Q: The target is the UPF0342 protein FC84_GL001246 from Lapidilactobacillus, or possibly one domain of it: MTVNIYDNANEMADALRQLPQFTALQAAFGKMKADPIAYGMYQQMQQIQGELQQKQMSGQEVTDEDVQQLRDLGDKLMKVDMMKDLMDREREMNSVMDEINGIVTKPITDLYRG

The starting binder is a nanobody, numbered sequentially along its chain: QVQLVESGGGLVQPGGSLRLSCAASGRLFRLYFINWVRQPPGKGLEWVSGISGVVDYTVYADSVEGRFTIIRDNDKKMVYLQMTSLKTEDTAVYYCAKDPNFFGFGSFGVDSEGQGTQVTVSS

Computed backbone of the complex, before any changes:
Amino acid sequence: MTVNIYDNANEMADALRQLPQFTALQAAFGKMKADPIAYGMYQQMQQIQGELQQKQMSGQEVTDEDVQQLRDLGDKLMKVDMMKDLMDREREMNSVMDEINGIVTKPITDLYRG
Amino acid sequence: QVQLVESGGGLVQPGGSLRLSCAASGRLFRLYFINWVRQPPGKGLEWVSGISGVVDYTVYADSVEGRFTIIRDNDKKMVYLQMTSLKTEDTAVYYCAKDPNFFGFGSFGVDSEGQGTQVTVSS
């Protein structure tokens, strides 16, 4: 008997696209991307995070100015209800993904756990 | 680099309280978003709570909101999970882990490298 597990994975992806959690995440992200100020802050966040991660990987010092830059941006982001909403929708979607991951990995974890 | 070590687990009765500790080492602790995750017996990892290092922001899984409180002390390089009204369903090995995103956006970057700390809630 030949099993094609990728058909099941594709069906799961299709179901995912229809979940209320996914639809809400998609709407929140689209709303943020459509607002130039919010999207600009989101892009700034990604850039600063990348720069600091690169400093960490290369052993360069992370300065008090770097930390203050992160804090200043974080304070702005947290005052924008749209960004808080996006974070909440991401957490809700991640909760679904954790449940799915637990189901999918259970046969393997059961095997090694004995 | 940041290393995290969990402690404070134990055996408690339902309705009891327990405080878990996450001791950190490393220069960037104050920046990292720190998560608590747990692994119930025979199950995968389940996210519990997270706390920002850069802003005043905490977040909880629905199953623990109102019962658990996550607390951060940057001076001592500690994150705590104060658990109250414990239920048998809270039985798990608890881990703390840094989030790959300093702001806590995105999925779990949970890489439980420690041994965790066992919490058992039983009569």
């Amino acid at each position: 008997m030949t099993v094609n597990i990728y058909d099941n994975a594709n069906e799961m992806a299709d179901a995912l696209r229809q979940l209320p959690q996914f639809t809400a995440l998609q709407a929140a992200f689209g709303k943020m991307k459509a607002d130039p100020i919010a999207y600009g802050m989101y892009q700034q966040m990604q850039q600063i995070q990348g720069e600091l991660q690169q400093k960490q990987m290369s052993g360069q010092e992370v300065t008090d100015e770097d930390v203050q830059q992160l804090r200043d941006l974080g304070d702005k982001l947290m005052k924008v209800d749209m960004m808080k909403d996006l974070m909440d929708r991401e957490r809700e979607m991640n909760s679904v993904m954790d449940e799915i991951n637990g189901i999918v990995t259970k046969p393997i974890t059961d095997l090694y756990r004995g | 680099q940041v290393q995290l070590v969990e402690s404070g687990g134990g055996l408690v009765q339902p309705g009891g309280s327990l405080r878990l500790s996450c001791a950190a080492s490393g220069r960037l602790f104050r920046l990292y978003f720190i998560n608590w995750v747990r692994q119930p017996p025979g199950k995968g990892l389940e996210w519990v709570s997270g706390i920002s290092g850069v802003v005043d922001y905490t977040v909880y899984a629905d199953s623990v909101e109102g019962r658990f409180t996550i607390i951060r002390d940057n001076d001592k390089k500690m994150v705590y999970l104060q658990m109250t009204s414990l239920k048998t369903e809270d039985t798990a090995v608890y881990y703390c882990a840094k989030d790959p995103n300093f702001f806590g956006f995105g999925s779990f970057g949970v890489d439980s490298e420690g041994q965790g700390t066992q919490v058992t809630v039983s009569s």

Where does it sit?

A: It lies across target helices, where a hydrophobic surface including M45, L70, M78 and M87 is bordered by polar residues such as Q49, Q56 and R91. All structures and outcomes here come from computation, not measurement.

Q: What happens when binder mutations V54L, in CDR2, and V110H, in CDR3, are made together?

A: They give a predicted gain, and this variant becomes the working design. Like valine, L54 rests against target L70 and makes a backbone hydrogen bond to target R71. V110 has no stable partner, whereas H110 hydrogen-bonds to target D98. That polar link may help, but this step cannot separate the two mutations.

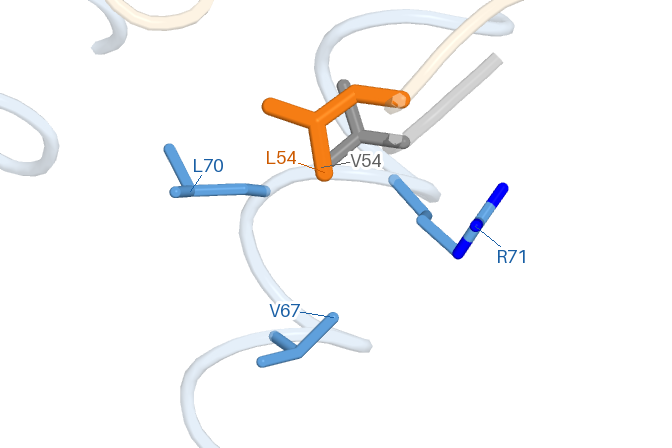
V54L is shown with the old side chain gray, the new one orange, and target V67, L70 and R71 blue. These views use one predicted model apiece and draw its polar contacts as dashes; only those that persist from model to model count as bonds in the text.

Q: What about Y57R, in CDR2?

A: The prediction is essentially unchanged, so the working design keeps tyrosine. Y57 lies against target M78 and M87 and hydrogen-bonds to target D88. Arginine loses that bond but still touches both methionines, so its long side chain may stand in for the ring.

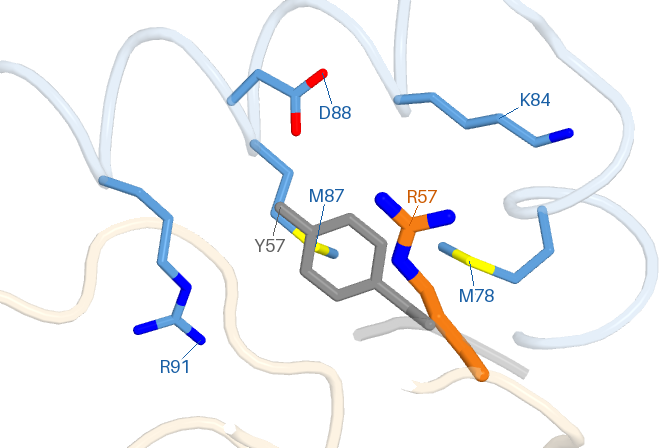
Y57R appears beside target M78, M87 and D88.

Q: And Y57S together with F33D, in CDR1?

A: That is a large predicted loss, and neither is kept. Beforehand, binder F33 touches target R91 and Y57 covers the two methionines. The variant cannot be placed reliably, so its contacts are unknown. Trading two rings for short polar groups plausibly removes too much packing.

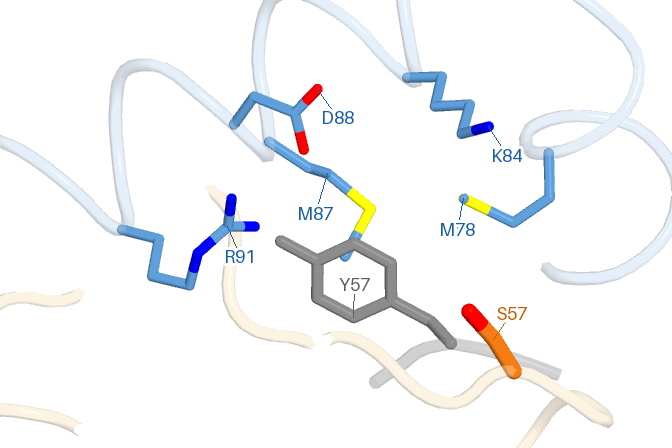
Y57S is drawn with target M78, M87 and D88.

Q: How does Y57W fare with the CDR1 mutation Y32G?

A: The pair underperforms in silico and is dropped. No dependable placement emerges. Glycine cannot supply the side-chain hydrogen bond from binder Y32 to target Q56, and tryptophan may fit poorly against the methionines. Either could be responsible.

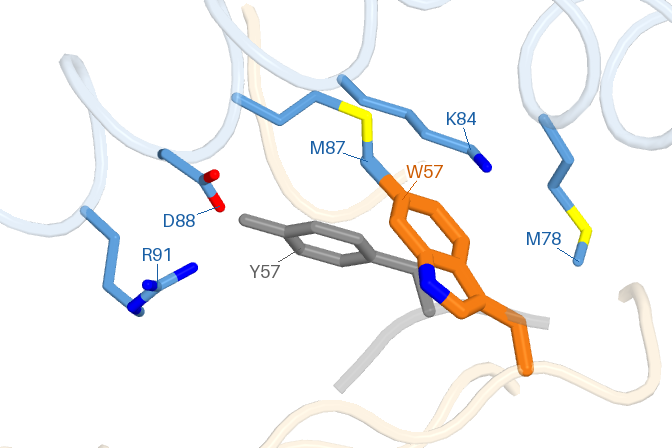
Y57W is shown near target M78, M87 and D88.

Q: What do F103L and G106N do in CDR3?

A: The variant is predicted to bind better, and both enter the working design. Leucine keeps phenylalanine's packing against target M45, L70 and G74, so a ring seems unnecessary, although a backbone hydrogen bond to target Q49 goes. N106 retains the backbone bond to target E90 and adds a hydrogen bond to target Y42. Nearby, binder F105 gains target M78 and loses target E90.

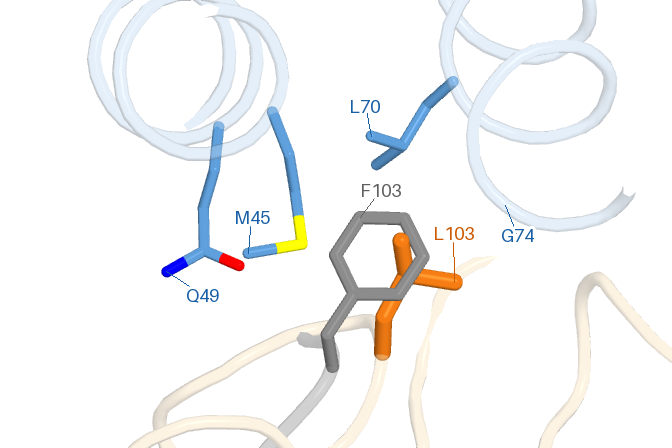
F103L appears among target M45, Q49, L70 and G74.

Q: What comes of Y57F with G104D, in CDR3?

A: It underperforms badly in silico, so neither stays. The variant has no trustworthy placement. Phenylalanine keeps a ring suited to target M78 and M87, while aspartate adds bulk and negative charge where binder G104 just grazes target M87 and E90. Crowding or repulsion is plausible, though this step isolates neither mutation.

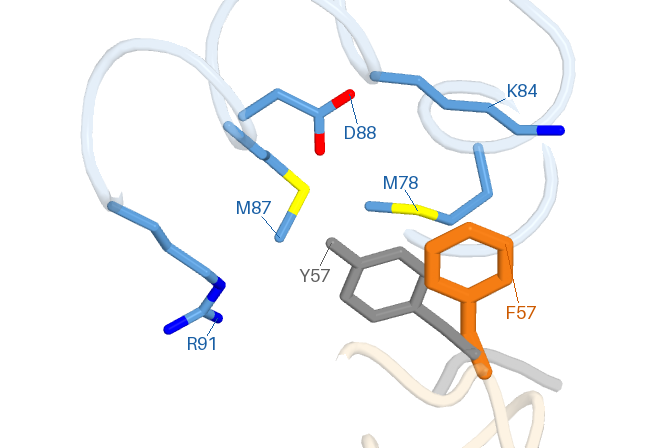
Y57F is overlaid on the earlier pose beside target M78, M87 and D88.

Q: How about V59Q, just past CDR2, with N106K?

A: Predicted binding is much worse, and both are discarded. V59 rests against target R91; glutamine keeps that contact and adds hydrogen bonds to target D88, R91 and the M87 backbone. Lysine touches target Y42 without asparagine's hydrogen bond, and binder L103 loses target G74. These contacts do not readily explain so large a loss, but they show that added hydrogen bonds are no guarantee.

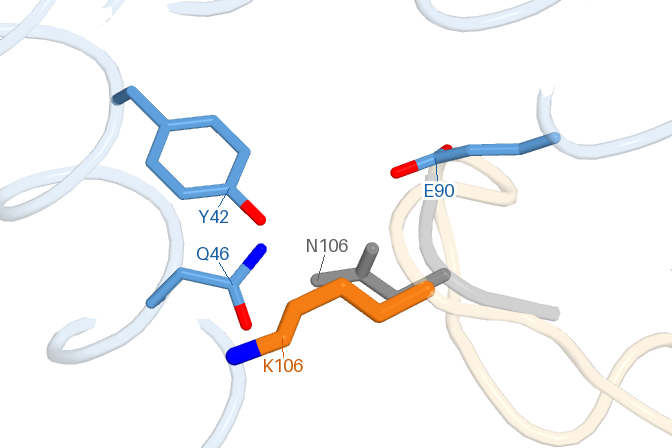
N106K is drawn with target Y42, Q46 and E90.

Q: What if L54V and N106G restore two starting residues?

A: The result is a predicted loss, so L54 and N106 remain. Valine still meets target L70 but lacks leucine's packing and backbone bond with target R71. Glycine gives up the hydrogen bond to target Y42, which binder F105 also stops touching. At least one of L54 and N106 appears to contribute.

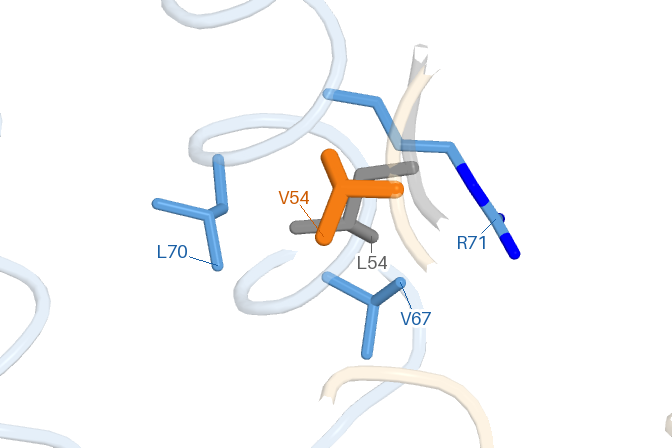
L54V appears beside target V67, L70 and R71.

Q: And S107F alone, in CDR3?

A: It is predicted to bind worse, and serine stays. A backbone hydrogen bond to target N94 gives way to packing against target E90, R91 and N94. Meanwhile, binder P100 loses its bond to target Q53, and binder F102 loses target L52 and Q53. Accommodating a ring on this polar patch may shift the rest of the loop.

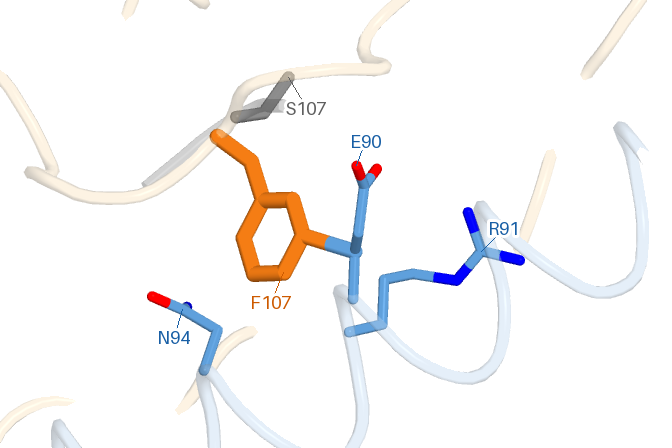
S107F is shown with target E90, R91 and N94.

Q: What does F105D do in the same loop?

A: It brings a large predicted loss and is not kept. F105 nestles among target Y42, M45, L77, M78, M83 and M87, where flexible methionines suit an aromatic ring. The variant cannot be positioned with confidence; aspartate probably leaves that space underfilled, and its charge is costly to bury.

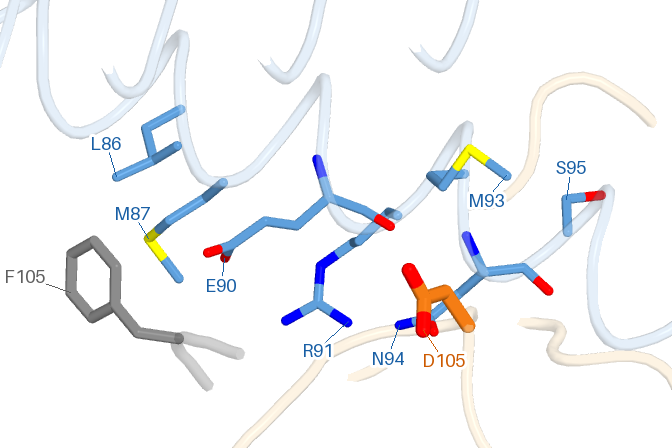
F105D is overlaid on the earlier pose, with target L86, M87, E90 and R91.

Q: What about its neighbors, with F102R and L103F?

A: That variant is predicted to bind far worse and is set aside, with no reliable placement to inspect. In the working design, F102 lies against target Q49, L52, Q53 and L70, and L103 against target M45, L70 and G74. Earlier designs tolerate F103, so the charged arginine is the likelier cause, though it is not tested alone.

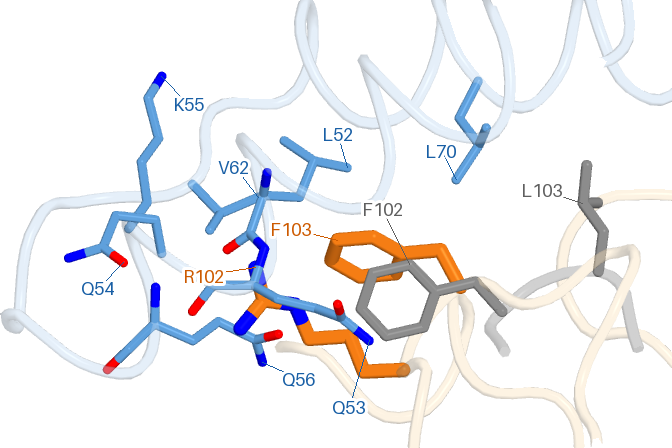
F102R and L103F are overlaid on the earlier pose near target L52, Q53 and L70.

Q: How does F108G, further along CDR3, turn out?

A: It outperforms the working design in silico and is carried forward. F108 contacts target E90, M93 and N94, while glycine only brushes N94, and binder P100 loses its backbone bond to target Q53. The contacts do not explain the gain. Perhaps the loop settles more easily without a ring against this largely polar patch.

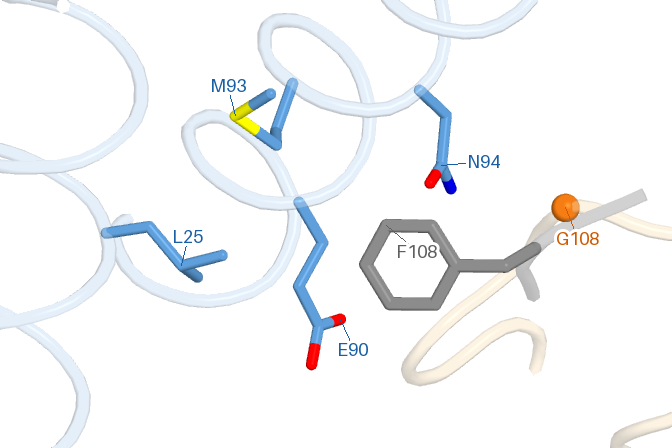
F108G is drawn beside target E90, M93 and N94.

Q: And F33I with S107D?

A: Together they cause a steep predicted loss, so both are dropped. By now binder F33 has no consistent target contact, S107 only skims target N94, and the variant's placement is uncertain, so contacts say little. F33 might support the binder's own loops, or aspartate might be repelled by target E90.

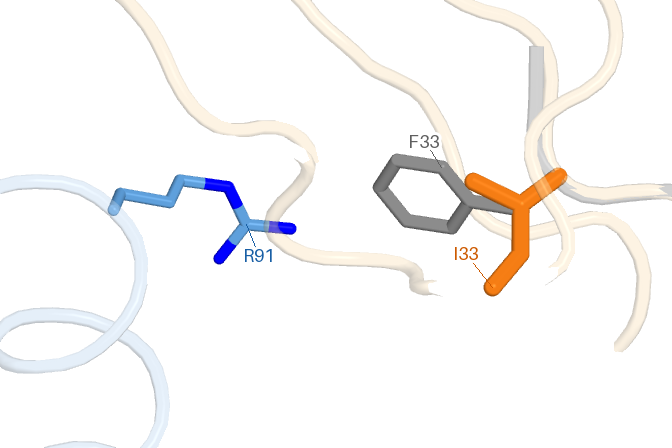
F33I is overlaid on the earlier pose beside target R91.

Q: What follows from L103M and F105H?

A: The variant underperforms sharply in silico, and the working design stands. No reliable complex is predicted. Methionine keeps a hydrophobic side chain for target M45 and L70, whereas histidine is smaller and more polar than the ring among the target methionines. That points toward F105H, without isolating it.

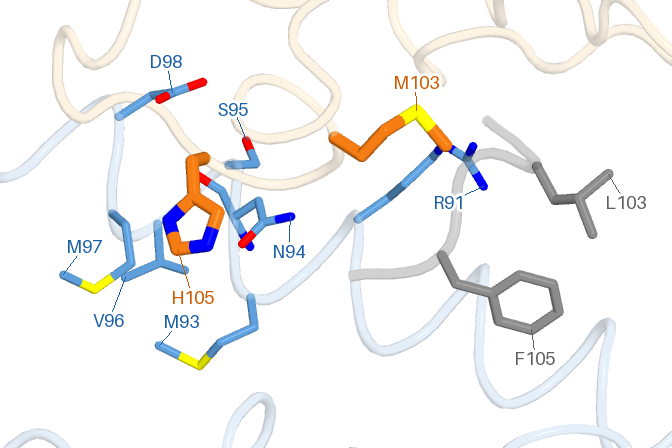
F105H and L103M are overlaid on the earlier pose, with target R91, M93, N94 and M97.

Q: What about G104A by itself?

A: Predicted binding is far worse, so glycine stays. G104 makes only glancing contact with target M87, E90 and R91, yet adding a methyl group leaves no dependable placement. There may be no room for a side chain, or the loop may need backbone angles that favor glycine. Either would also fit the G104D variant.

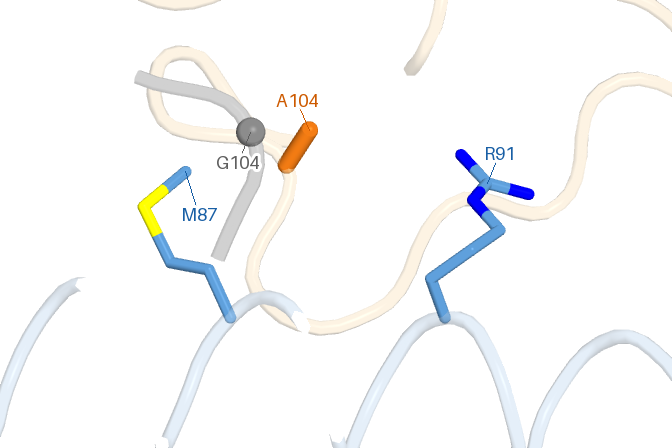
G104A appears with target M87 and R91.

Q: And L28D, in CDR1?

A: This is a predicted gain, and it joins the working design. Leucine leans on target Q56 and V62. Aspartate keeps the V62 contact and hydrogen-bonds to Q56, suggesting that a hydrogen-bond acceptor suits the glutamine amide better than a hydrocarbon does.

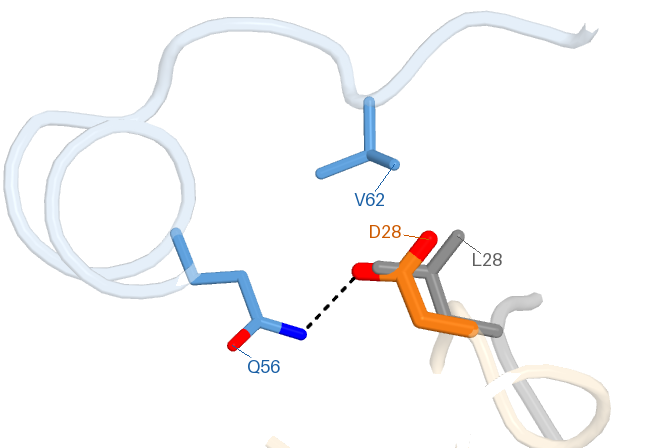
L28D is shown beside target Q56 and V62.

Q: Which design is best overall?

A: The one carrying L28D, V54L, F103L, G106N, F108G and V110H, which is predicted to bind far better than the start and has a confidently modelled interface: QVQLVESGGGLVQPGGSLRLSCAASGRDFRLYFINWVRQPPGKGLEWVSGISGLVDYTVYADSVEGRFTIIRDNDKKMVYLQMTSLKTEDTAVYYCAKDPNFLGFNSGGHDSEGQGTQVTVSS

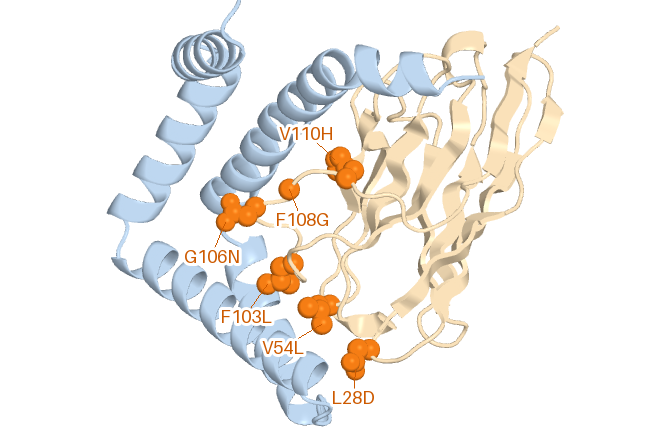
The final complex shows the target in pale blue and the binder in pale orange, with side chains that differ from the start as orange spheres.

Q: So what does this target want from a binder?

A: The predictions favor a hydrophobic CDR3 core: F102 against target L52 and L70, L103 against target M45, and F105 among the methionines, with glycine at 104. In CDR2, L54 meets target L70, and position 57 covers target M78 and M87 with tyrosine or, about equally, arginine.

Around that core they favor hydrogen-bonding side chains: D28 and Y32 for target Q56 and, with support only from paired mutations, N106 near target Y42 and E90 and H110 for target D98. They disfavor charge in the hydrophobic core, even a small side chain at binder position 104, and phenylalanine at 107 or 108, despite the extra contacts it makes.